The starting design was an antibody Fv that took up no well-defined position against its target, the MmcQ protein from Oscillospiraceae. None of these antibodies was made or assayed; all structures and binding effects were computed.

Target sequence: MTVKEQLFAYAADTYGVEPDYPFSTAPTYAVLRHLSNRKWFALVMDVPRVRLGLDGDSRVDILNIKCDPILSGSLRMEKGYFPAYHMNHEGWLTILLDGTVPVEDIIPLLDMSYELTLKMPKKRRKPKEDSGV

Starting design: VH: QVQLQQSGPRLVRPSQTLSLTCAISGDSISSDKYAWSWIRQSPSRGLEWLGRTMVALGDENDYAVSVKSRITVNPDTSRNQFTLQLNSVTPEDTALYYCARRLLKRTGLDIWGQGTLVTVSS VL: QSALTQPASVSGSPGQSITISCTGTSSDVEDFNYISWYQQHPDKAPKVLLYEVSKRASGVSSRFSGSKSGNTASLTISGLQAEDQADYHCSSDAPIGPSVFGGGTKLTVL

Numbering runs sequentially along each chain. Antibody residues are marked heavy or light, and the incumbent means the best design so far.

## Design 1

Heavy Ala56Asp in CDR-H2 was paired with light Ile96Phe in CDR-L3; neither original residue had assignable contacts. Predicted affinity decreased relative to the start, which remained the incumbent. The variant could not be placed reliably either, leaving the loss unexplained.

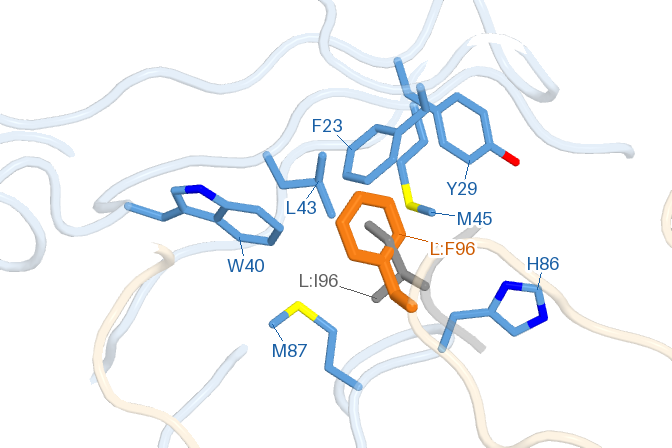
Light Ile96Phe near target Phe23, Leu43 and Met87, with the old side chain gray, the new one orange and target residues blue. The close-ups each come from a single predicted structure, whose polar contacts are dashed; the text goes by what most predictions agree on, which may be fewer bonds.

## Design 2

Heavy Glu60Asp shortened a CDR-H2 acid whose partners were unknown. With it in place, the target was predicted to be engaged better, and this design became the incumbent. The antibody now had a defined position, with heavy Asp60 salt-bridging target Lys66 and resting against target His89. The shorter, less flexible side chain may have held the charge where the lysine could meet it.

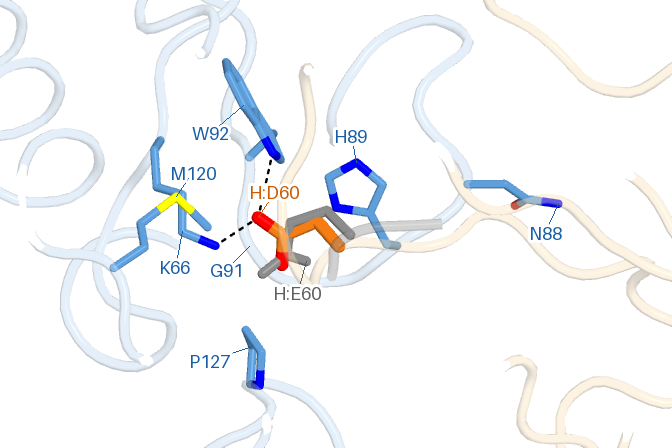
Heavy Glu60Asp with target Lys66, His89 and Trp92.

## Design 3

Heavy Asn61Thr in CDR-H2 accompanied heavy Leu104Trp in CDR-H3. The asparagine had grazed target Asn88 and His89, and the leucine target Pro22, Phe23 and Trp40. The modelled complex was likely looser than the incumbent's. Its geometry became uncertain, perhaps because tryptophan was too bulky, though either substitution could have been responsible.

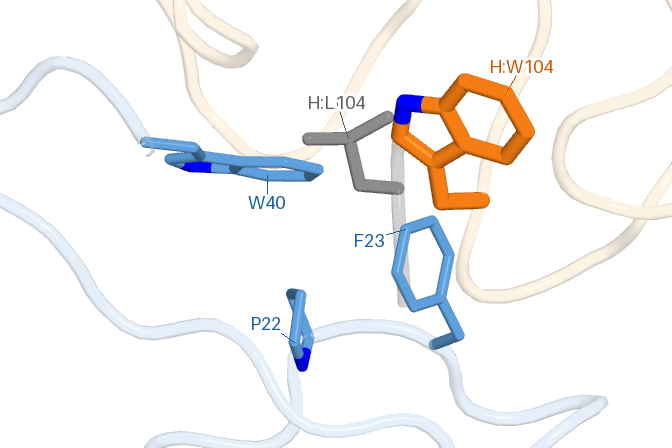
Heavy Leu104Trp with target Pro22, Phe23 and Trp40.

## Design 4

Heavy Lys105Ser replaced a CDR-H3 residue whose backbone hydrogen-bonded to target Ser24. Swapped into the incumbent, it left predicted binding about the same and was not kept. Serine made the same backbone bonds, suggesting that the lysine side chain had added little.

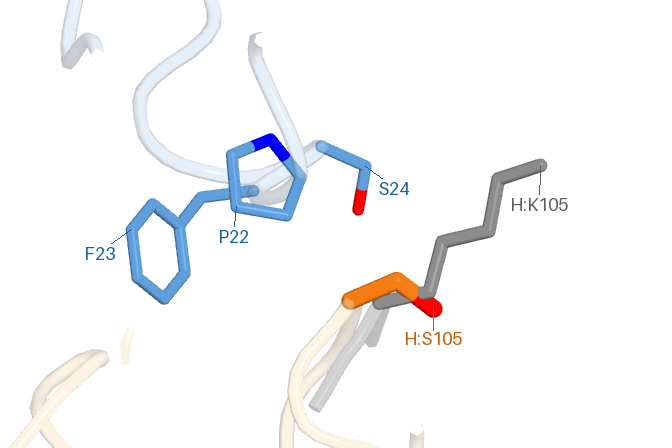
Heavy Lys105Ser with target Pro22, Phe23 and Ser24.

## Design 5

Heavy Asp32Asn altered a CDR-H1 residue that salt-bridged target Arg33 and Arg38. Once the antibody took it on, engagement was expected to be greatly impaired. No dependable binding geometry remained. Asparagine is nearly the same shape as aspartate but neutral, so the charge was probably what mattered.

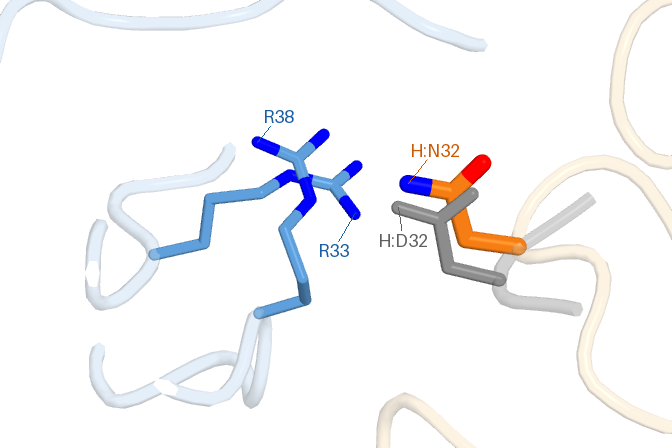
Heavy Asp32Asn with target Arg33 and Arg38.

## Design 6

Heavy Leu57Tyr in CDR-H2 came with light Ile96Asn. The leucine had lain against target Trp92, and the isoleucine against target Phe23, Leu43 and Met87. Carrying both substitutions, the antibody was severely impaired in predicted binding and lost its defined position. A polar amide among hydrophobic groups, or crowding by tyrosine, could have accounted for this.

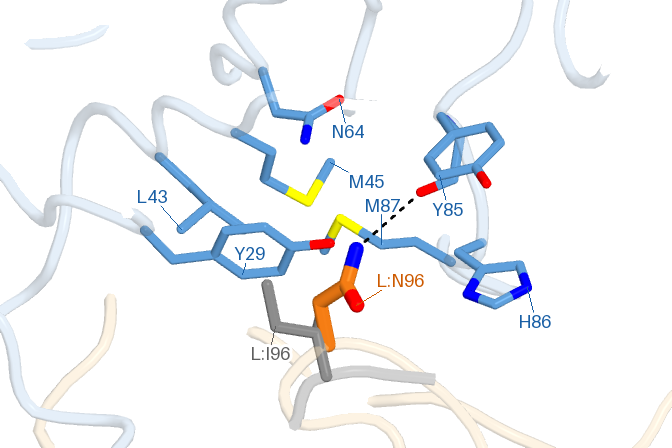
Light Ile96Asn with target Leu43, Met45 and Met87.

## Design 7

Heavy Asp60Tyr put an aromatic ring in place of the acid that met target Lys66 and His89. Computed affinity decreased against the incumbent. The antibody shifted, with the tyrosine lying on target Met87 and heavy Asp59 taking over the salt bridge to target Lys66. That replacement bridge apparently did not make up for the original arrangement.

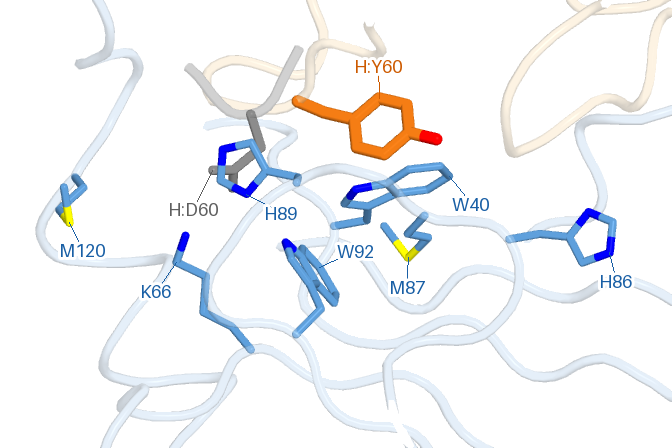
Heavy Asp60Tyr with target Lys66, Met87 and His89.

## Design 8

Heavy Lys105Asp was combined with light Asp31Leu in CDR-L1. The lysine had bonded to target Ser24 through its backbone, while light Asp31 had only brushed target Arg51. With both in place, the target was predicted to be engaged far better, making this the incumbent.

Heavy Asp105 kept the backbone bonds, added another to target Pro22, and hydrogen-bonded to target Ser24 through its side chain. Light Leu31 settled against target Pro48 and Asp57, and its backbone bonded to target Arg59. Heavy Leu104 and Thr107 gained contact with target Phe23 and Thr25 respectively, although some contacts elsewhere lapsed. A better-anchored CDR-H3 and added CDR-L1 packing may both have helped; their contributions were not separated.

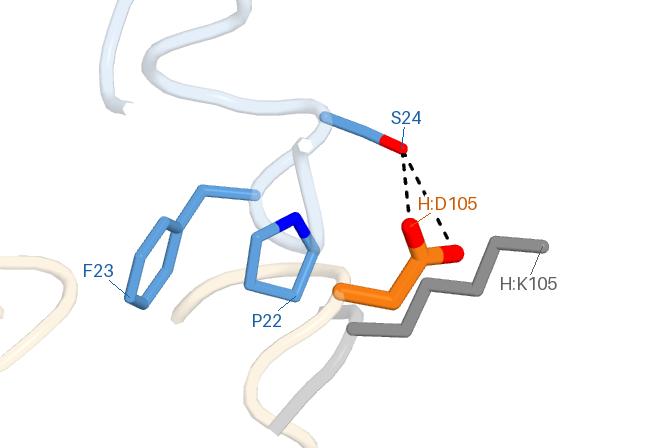
Heavy Lys105Asp with target Pro22, Phe23 and Ser24.

## Design 9

Light Pro95Leu replaced a CDR-L3 proline that rested on target Phe23. The modelled complex was likely much looser than the incumbent's. Leucine also reached target Tyr29, but the antibody moved and lost heavy-chain contacts with target Pro22, Thr25 and Asn88. Proline's rigidity may have kept the loop in a shape that let both chains fit.

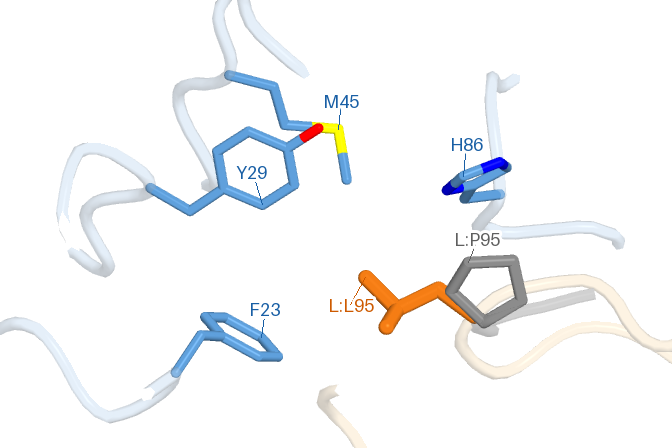
Light Pro95Leu with target Phe23 and Tyr29, the old antibody overlaid on the new placement.

## Design 10

Heavy Arg52Phe in CDR-H2 was joined by light Pro95Phe. The arginine had skimmed target His86 and Met87, and the proline had contacted target Phe23. Introduced into the incumbent, the pair impaired predicted binding. Light Phe95 spread across target Phe23, Tyr29, Leu43 and His86, whereas heavy Phe52 found no consistent partner. The antibody shifted, and lost heavy-chain packing with target Trp40, Met87 and Trp92 may have outweighed the gains.

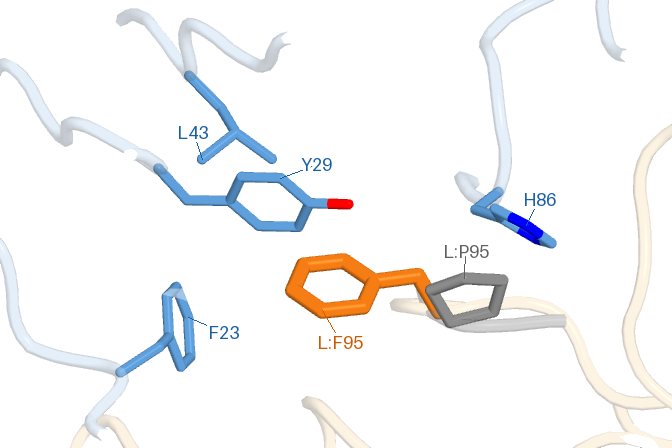
Light Pro95Phe with target Phe23, Tyr29, Leu43 and His86, the old antibody overlaid on the new placement.

## Design 11

Heavy Asp60Tyr appeared alongside light Glu52Asp in CDR-L2. Heavy Asp60 had bonded to target Lys66 and Trp92, and light Glu52 had leaned on target Thr25. With these changes, engagement was expected to be sharply impaired. The antibody could no longer be placed reliably. Removing the salt-bridging acid plausibly contributed, but the light substitution's share was unknown.

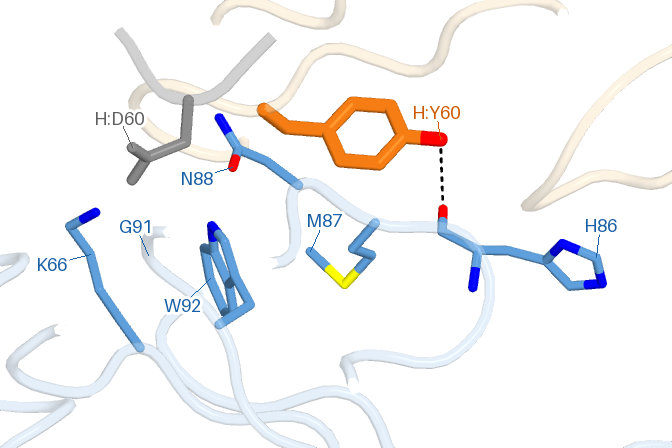
Heavy Asp60Tyr with target Lys66 and Trp92.

## Design 12

Heavy Ala56Asp was paired with heavy Asp105Ser. The alanine had met target Trp40 through packing and a backbone bond; heavy Asp105 had bonded to target Pro22 and Ser24. Carrying both, the antibody was impaired in predicted binding. Heavy Asp56 gained a salt bridge to target Arg33, but heavy Ser105 retained only its backbone bonds to target Ser24. That loss, with reduced contact at target Trp40 and Trp92, probably exceeded the gain.

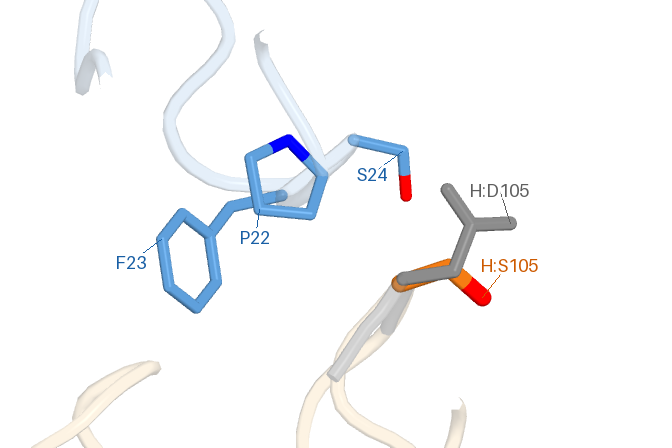
Heavy Asp105Ser with target Pro22, Phe23 and Ser24.

## Design 13

Light Phe32Tyr added a hydroxyl to a CDR-L1 ring lying against target Pro48 and Arg51. Predicted affinity fell below the incumbent's. Tyrosine kept both contacts and hydrogen-bonded to target Tyr85, so the contacts did not explain the result. Stripping water from the hydroxyl may have cost more than the bond returned.

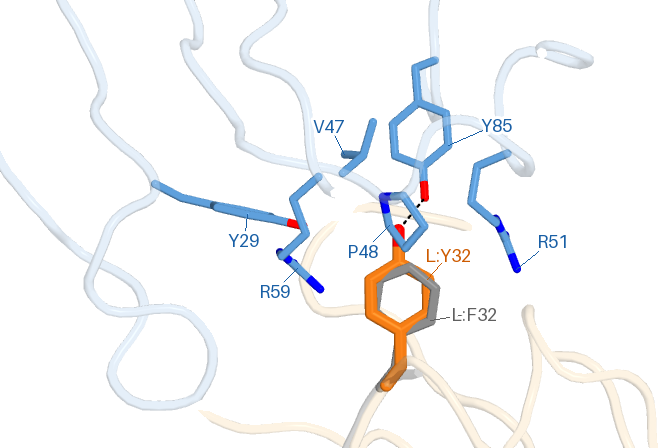
Light Phe32Tyr with target Pro48, Arg51 and Tyr85.

## Design 14

Heavy Ala56Asp and heavy Leu57Ala changed neighbours that both touched target Trp40, the leucine also reaching target Met87 and Trp92. With these in place, the target was predicted to be engaged worse. In a shifted complex, heavy Asp56 salt-bridged target Arg38, while heavy Ala57 reached only target Trp40. The new charge pair seemingly could not offset the lost hydrophobic contact.

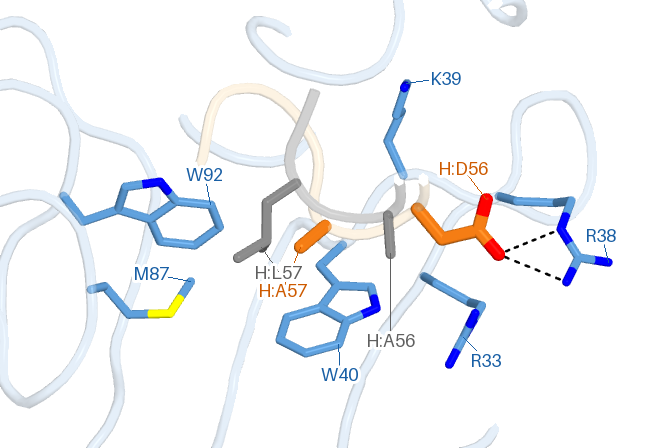
Heavy Ala56Asp and Leu57Ala with target Arg38, Trp40, Met87 and Trp92.

## Design 15

Heavy Asp32Tyr and light Pro95Gln replaced the acid bridging target Arg33 and Arg38 and the proline on target Phe23. The modelled complex was likely far looser than the incumbent's, and its arrangement was unresolved. Both positions had been sensitive to single substitutions, so lost charge and lost rigidity were each plausible causes.

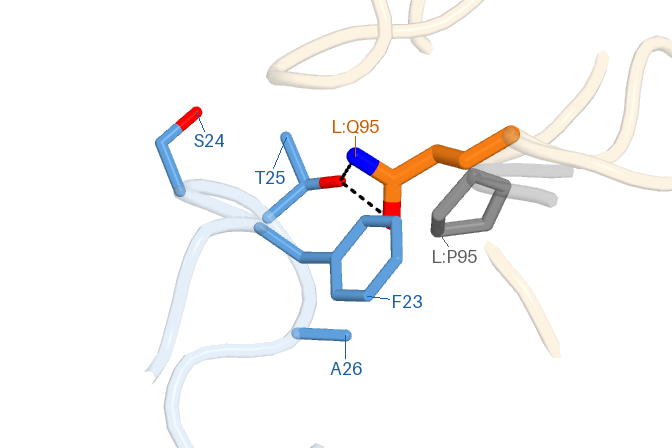
Light Pro95Gln with target Phe23, Ser24 and Thr25.

## Design 16

Light Phe32Leu and light Ile96Val made two hydrophobic side chains smaller. The phenylalanine had contacted target Pro48 and Arg51, and the isoleucine target Trp40, Leu43 and His86. Swapped into the incumbent, the pair boosted predicted binding and was kept. Light Leu32 held the same partners, while light Val96 sat against target Phe23 and Leu43. Light Pro95 reached target Tyr29, and heavy Asp105 traded its backbone bond with target Pro22 for one with Thr25. Reduced bulk may have let the loops seat better, though neither substitution was tried alone.

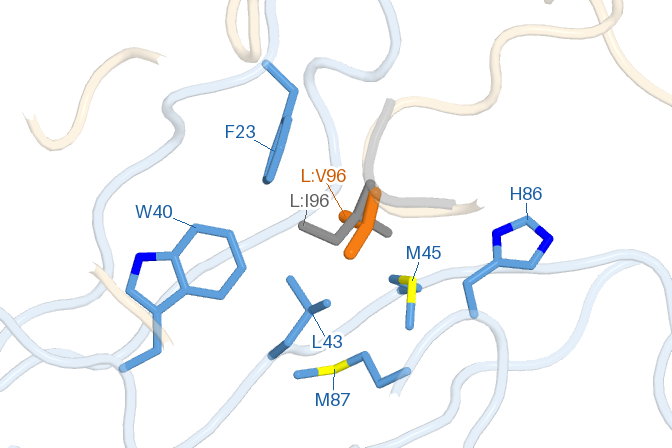
Light Ile96Val with target Phe23, Trp40, Leu43 and His86.

## What the predictions favored

Design 16 was the best overall, with far better predicted binding than the start. It carried heavy Glu60Asp and Lys105Asp, and light Asp31Leu, Phe32Leu and Ile96Val.

Final design: VH: QVQLQQSGPRLVRPSQTLSLTCAISGDSISSDKYAWSWIRQSPSRGLEWLGRTMVALGDDNDYAVSVKSRITVNPDTSRNQFTLQLNSVTPEDTALYYCARRLLDRTGLDIWGQGTLVTVSS VL: QSALTQPASVSGSPGQSITISCTGTSSDVELLNYISWYQQHPDKAPKVLLYEVSKRASGVSSRFSGSKSGNTASLTISGLQAEDQADYHCSSDAPVGPSVFGGGTKLTVL

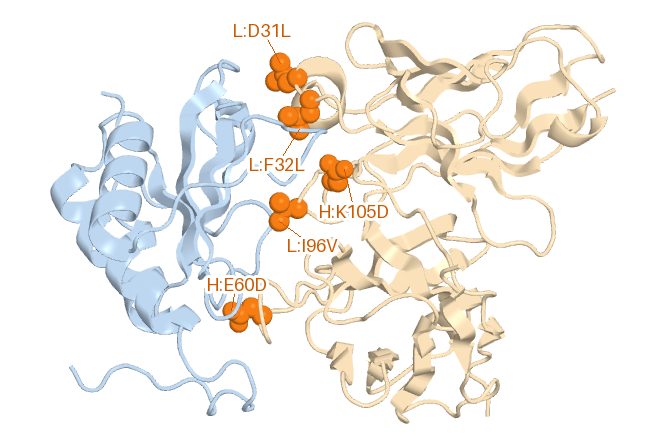
The whole final complex, with the target pale blue, the antibody pale orange and side chains that differ from the start as orange spheres.

On the heavy chain, the predictions favored short acids at specific sites. Single substitutions supported Asp32, facing target Arg33 and Arg38, and Asp60, facing target Lys66. Heavy Asp105, bonding along target Ser24 and Thr25, was supported only by paired changes. The preferred designs also kept heavy Ala56, Leu57 and Leu104 against the hydrophobic surface formed by target Phe23, Trp40, Met87 and Trp92.

On the light chain, they favored moderately sized nonpolar residues: Leu31 and Leu32 around target Pro48, and Pro95 and Val96 on target Phe23. The leucines and valine likewise arrived in paired substitutions.

The changes to avoid were removing the charge at heavy 32 or 60, replacing light Pro95, and putting tyrosine at light 32. Less certainly, paired changes argued against aspartate at heavy 56, resizing heavy Leu57, enlarging heavy Leu104, and an aromatic or polar residue at light 96. An extra local contact generally did not improve predicted binding when it came with a shift of the whole antibody.